Swaps in a minibinder against deoxyribose-phosphate aldolase

The target was deoxyribose-phosphate aldolase from Mycoplasma capricolum subsp. capricolum: MEIKLNKYIDHTLLKPEATKQDIINLCNQAIQYDFATVCVNTCWTSFCKELLKNSNVGITNVVGFPLGACLTEVKVFEVKKAIENGCDEIDMVLNIGALKDKDYDLVLNDMKEVKKAANDHVVKVILENCLLTREEIIKACELAVEAGLEFVKTSTGFNKSGANIEDIKLMSKVVKNKAQVKAAGGVRTYDDAIAMINAGASRLGTSGSVEIMLKQENKSNY

The starting design was a 66-residue helical minibinder: MSPADAARRLRRARVIFDRVARSGGEKLLKSLTEEEYEAKLEAMIDMTDEEAEAYVKRLVEEVAKQ

Backbone model:
Amino acid sequence: MEIKLNKYIDHTLLKPEATKQDIINLCNQAIQYDFATVCVNTCWTSFCKELLKNSNVGITNVVGFPLGACLTEVKVFEVKKAIENGCDEIDMVLNIGALKDKDYDLVLNDMKEVKKAANDHVVKVILENCLLTREEIIKACELAVEAGLEFVKTSTGFNKSGANIEDIKLMSKVVKNKAQVKAAGGVRTYDDAIAMINAGASRLGTSGSVEIMLKQENKSNY
Amino acid sequence: MSPADAARRLRRARVIFDRVARSGGEKLLKSLTEEEYEAKLEAMIDMTDEEAEAYVKRLVEEVAKQ
Repeated sequence: MEIKLNKYIDHTLLKPEATKQDIINLCNQAIQYDFATVCVNTCWTSFCKELLKNSNVGITNVVGFPLGACLTEVKVFEVKKAIENGCDEIDMVLNIGALKDKDYDLVLNDMKEVKKAANDHVVKVILENCLLTREEIIKACELAVEAGLEFVKTSTGFNKSGANIEDIKLMSKVVKNKAQVKAAGGVRTYDDAIAMINAGASRLGTSGSVEIMLKQENKSNY
Repeated sequence: MSPADAARRLRRARVIFDRVARSGGEKLLKSLTEEEYEAKLEAMIDMTDEEAEAYVKRLVEEVAKQ
């Protein structure tokens, strides 16, 4: 079976200035290409649910986004509200400062509580790789596996840099067959998308999804 | 089960399938037509995660014997 590129894509619009019309356009594009999900902020979840109701396209919500520096109970509340509003998958941001303090009990509990709140919904944890050392990336991936998360994800798209091939390979090696890798941030062209998949990504977060499907370069920053 | 729940379960089945299938390299996924792949996901919709993992592991083992 050849790669079904459309089912690798979480079609993403997370800009704080996104309007109702932008979300309509996002969902229409996702239906047209039958993407895996749309990835949006939680204020759009119920609206997306209505727009997508006759399609196979799911909804991914970001939680504790983009900083990760909020109370675990706040992330849990966001998860519960997102699911109540029709969310299918959760992209949380880890507590980056806690990881740097080597407070692994806190980092692990944060992930476990989010996963518990999500029940049987897919949970992905955003590492924000550009802020981490190689050793911190490894440790975060190990903790995500221990927490039972389904994916480790590179980047929010709101920081200095996004996905790169070496990080995808590293994350894929660490999680092996116990979790999967989502590449996000800077995935713009068809060639970028294929390179990330070949490096071990099984999901892509991108705003340039249509250009990727049309085999055109996407010049946008997310 | 509602249509929305069925769609969500198919998306979760795909996540489990692809994760477990890749533990045997790319051989299982490359051996399937699109129709065969979708049929296997449909078969998983009512499985627990444990049952789904065991099912896909068996498929990986079968392909490895070829």

The binder's first helix lay across the target's acidic D88, D120 and E150, its nonpolar V122 and F151, and the loop around N177. Later stretches of the binder met the target's N-terminus at M1 and K4. All structures and outcomes here were predicted by a model that scored the interface, and none was measured.

1. The first candidate was R14Y+V15N+S23L, all in the first helix. R14 had rested against target K7 and S23 against N177, while V15 touched V122, E150 and F151 and made a backbone hydrogen bond to Q180. It was predicted to bind far worse than the start, and could not be placed reliably. A polar asparagine may have suited valine's partly nonpolar patch poorly, though that swap was not isolated.

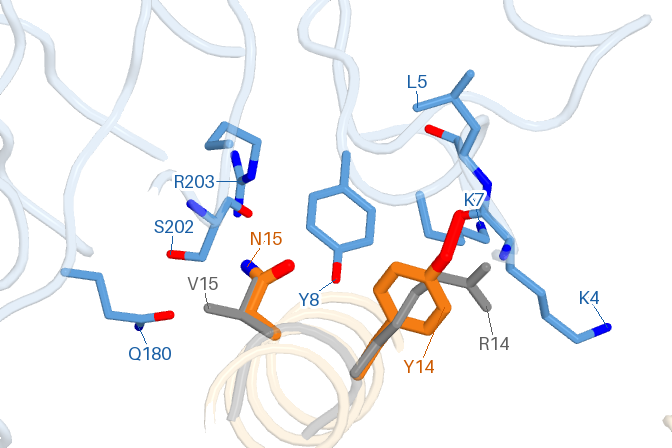
V15N and R14Y near target K7, Y8 and Q180, with the old binder laid onto the new pose, old side chains gray, new ones orange and target residues blue. Throughout, dashed lines are the polar contacts of just the one model drawn; only those that persist from model to model count as bonds in the text.

2. Next came S23L alone, at the serine touching target N177. Predicted binding slipped slightly, so serine stayed. Leucine still met N177, and small contacts came and went along the helix. The extra nonpolar bulk probably offered little beside a polar residue, but this swap alone did not account for the first candidate's large drop.

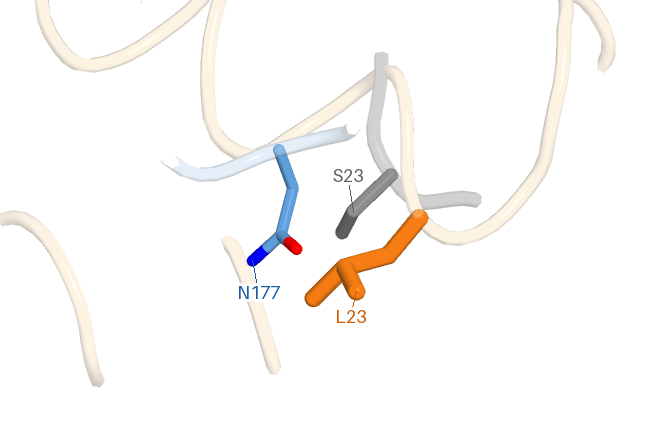
S23L beside target N177.

3. E34D shortened a third-helix glutamate that formed a salt bridge with target K4. The swap was predicted to be tolerated, with essentially no change, and was not kept. Aspartate preserved the bridge, suggesting that either acid could reach the lysine, although binder K30 and L32 lost their backbone hydrogen bonds to target M1.

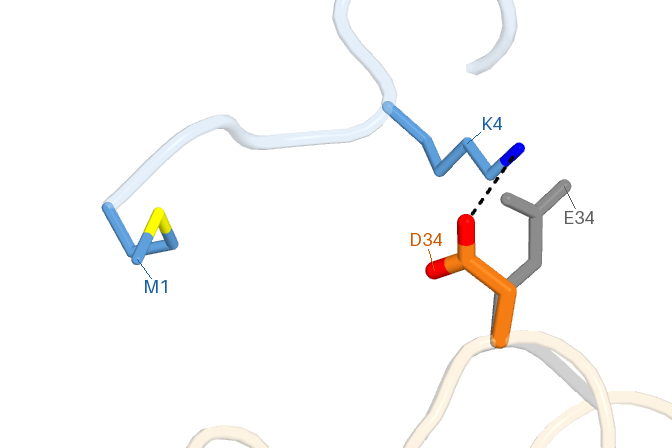
E34D with target M1 and K4.

4. R12F replaced a first-helix arginine that paired with target E150 and hydrogen-bonded to the backbone of D120, close to the like charge of K115. It was predicted to diminish binding greatly. No dependable pose emerged, plausibly because phenylalanine offered neither the charge nor the hydrogen bond donors that this acidic area favored.

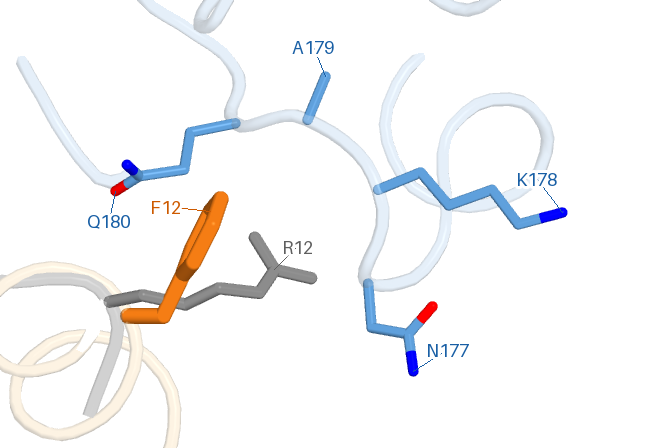
R12F near target N177, K178, A179 and Q180, with the old binder laid onto the new pose.

5. In R14D+V15E+D18S+T33M, the first two swaps altered the contacts with target K7 and the patch around F151. Binder D18 had only grazed target Q180, as loop residue T33 had M1. The candidate was far inferior by the score, and its placement was uncertain. New acids near target E150 may have been repelled, but the four effects could not be separated.

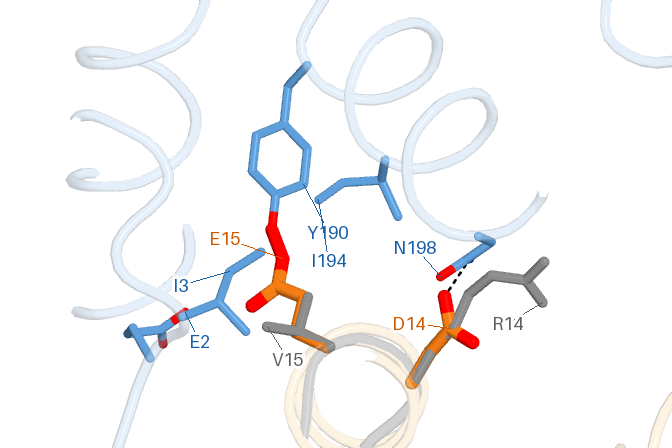
V15E and R14D near target E2, I3 and Y190, with the old binder superimposed on the new pose.

6. D46A removed a loop aspartate that had no lasting contact with the target. The model predicted far weaker binding and settled on no clear pose. The contacts did not explain this.

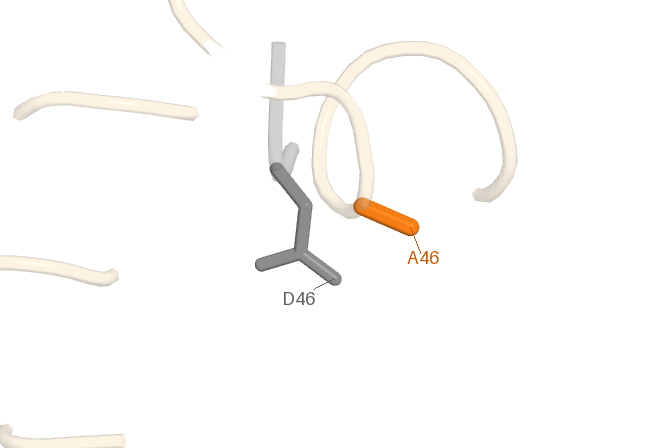
D46A, with the old binder laid onto the new pose and no target residue close enough to draw.

7. P3R changed a proline at the start of the first helix, which had no stable partner on the target. This candidate was predicted to bind slightly better and became the running best. R3 lay against target N54 and S55 and hydrogen-bonded to the N54 backbone, so its long side chain probably extended the edge of the interface.

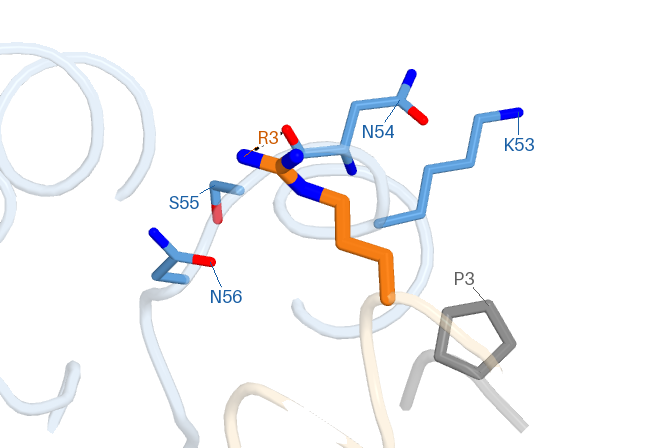
P3R beside target K53, N54, S55 and N56.

8. R8T+S23Q+E34Q changed the binder residues that formed salt bridges with target D120 and K4, along with the serine on N177. It was predicted to bind worse than the running best. T8 touched target D120 and H121, Q23 stayed on N177, and Q34 hydrogen-bonded to K4. Trading two charge pairs for neutral contacts was a plausible cause.

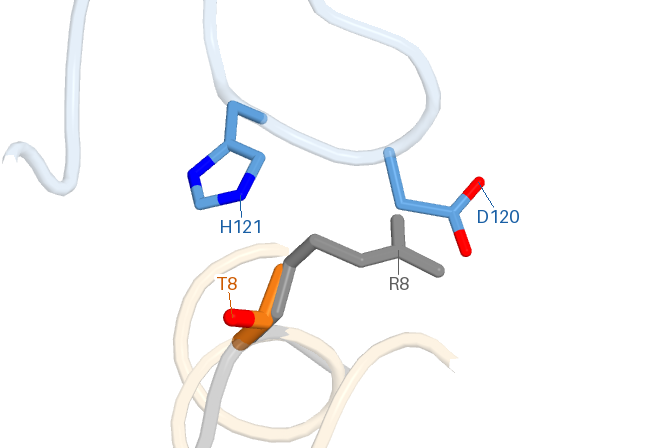
R8T beside target D120 and H121, with the old binder superimposed on the new pose.

9. A6R+S23Q+K30E+D49I spanned three helices. S23 had touched target N177 and K30 had brushed M1, while A6 and D49 lacked steady contacts. Together the swaps were predicted to be damaging, and they were dropped. Contacts at these positions hardly changed, but binder R12 traded its hydrogen bond to the target D120 backbone for a salt bridge, and R11 left G58 for closer contact with D88. These shifts gave no clear explanation.

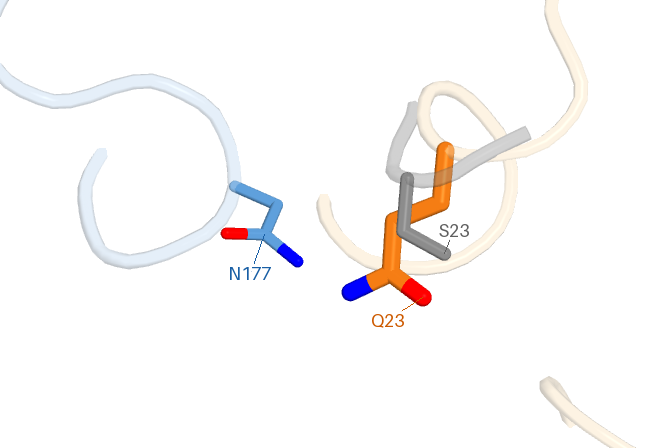
S23Q beside target N177.

10. G24S+K30E+E34Q+D49I combined three earlier swaps with one at a first-helix glycine that had no steady contact. Of the old residues, only E34 engaged the target firmly, at K4. The set was predicted to boost binding and became the running best. Q34 rested on target M1 and K4, I49 grazed D120, and S24 and E30 had no lasting partners. Binder L29 now leaned on target M1, R22 bonded to the K176 backbone, and R12 moved its salt bridge from E150 to D120. A better fit around M1 may have helped, but no single swap could be credited.

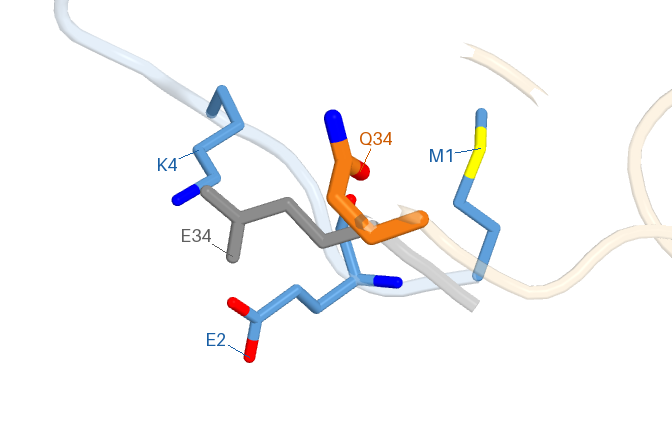
E34Q with target M1, E2 and K4.

11. A43E+D46A+K57E altered the third helix, the following loop and the fourth helix, all at positions without steady target contact. Predicted to bind more tightly, it took over as the running best. The new residues also stayed off the target, while binder I49 settled against target D120 and R3 eased away from N54 and S55, keeping its hydrogen bond. The gain was presumably indirect. D46A alone had been very damaging by the score, so its effect apparently depended on the surrounding sequence.

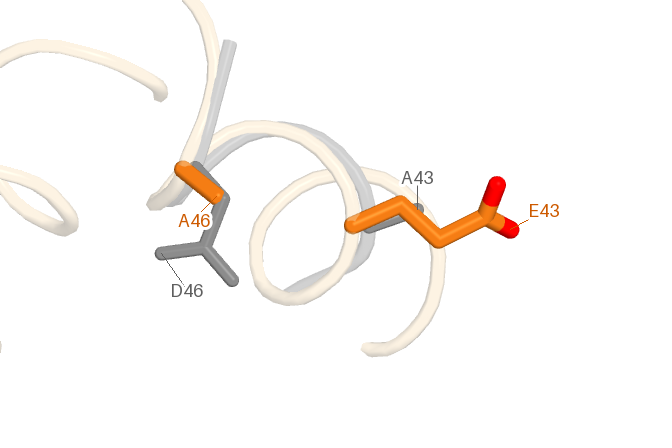
A43E and D46A, with no target residue close enough to draw.

12. R12K+R19H+Q34W changed three interface residues: R12 had paired with target D120, R19 had stretched from N177 to Q180, and Q34 had touched M1 and K4. Binding was predicted to be much worse. K12 paired with target E150 near the like-charged K115, H19 reached only N177 and K178, and W34 added K7. Binder R8 also lost its bridge to target D120. Losing both D120 bridges and part of the loop coverage probably outweighed the added contacts.

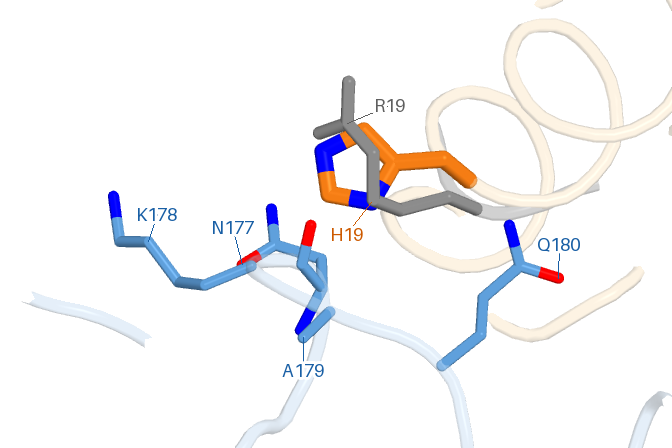
R19H beside target N177, K178, A179 and Q180.

13. R8Y+R11V+T33R replaced two first-helix arginines and the loop threonine that skimmed target M1. R8 had paired with target D120, and R11 with D88 while also bonding to the N56 backbone. The swaps were predicted to be severely damaging, leaving no trustworthy pose. The likeliest reason was the loss of positive charges facing these acids.

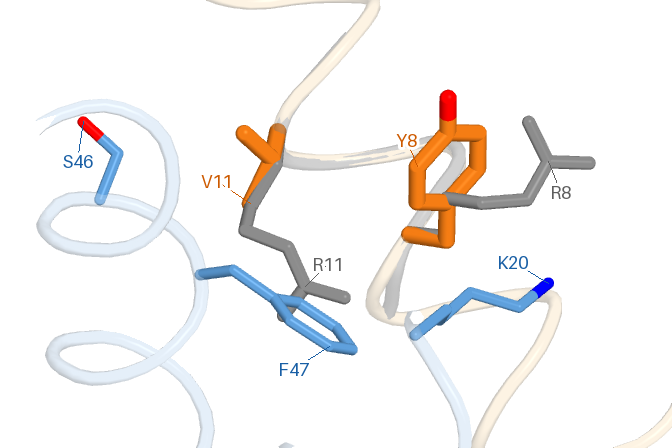
R11V and R8Y near target K20, S46 and F47, with the old binder laid onto the new pose.

14. R3S+S23R+T33S+Q34D affected, in turn, a hydrogen bond to target N54, a contact with N177, a faint touch on M1, and contacts with M1 and K4. By the score it was far inferior to the running best. S3 and S33 held no contacts, R23 stayed on target N177, and D34 formed a salt bridge with K4. Neither D34 nor binder Y37 now rested on target M1, which may have contributed. Aspartate at position 34 had been tolerated earlier, so it could not simply be blamed.

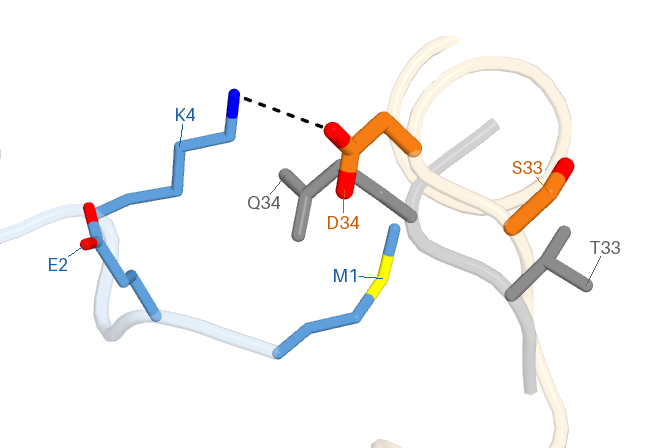
Q34D and T33S with target M1, E2 and K4.

The best design overall was candidate 11, which carried P3R+G24S+K30E+E34Q+A43E+D46A+D49I+K57E and was predicted to bind far better than the start: MSRADAARRLRRARVIFDRVARSSGEKLLESLTQEEYEAKLEEMIAMTIEEAEAYVERLVEEVAKQ

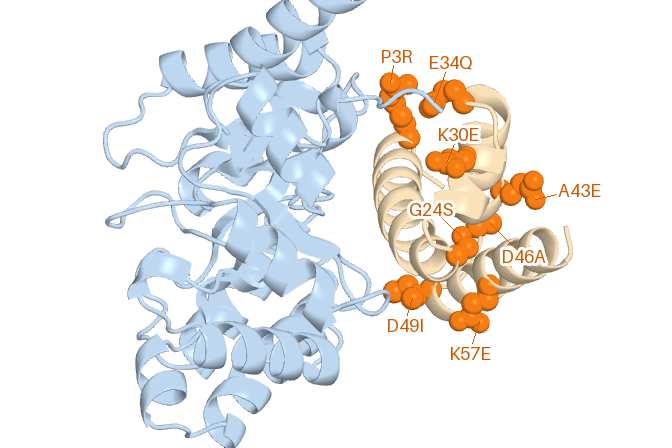
The final complex, with the target pale blue, the binder pale orange and side chains that differ from the start as orange spheres.

The predictions favored an arginine-rich first helix: R8 and R12 facing target D120, R11 facing D88, and R19 and R22 reaching the backbone of the loop around N177. They also favored retaining the small, nonpolar V15 against target F151, R14 on K7 and the compact S23 on N177, and gave a slight advantage to R3 reaching N54. In the best design, binder L29, Q34 and Y37 covered target M1 with uncharged side chains, and I49 rested on D120.

The changes to avoid, by these predictions, were removing the arginines that faced acids, making position 15 polar or acidic, shortening position 19 and enlarging position 23. Of these, only R12F and S23L were tested alone, so the rest remained inferences from combined swaps.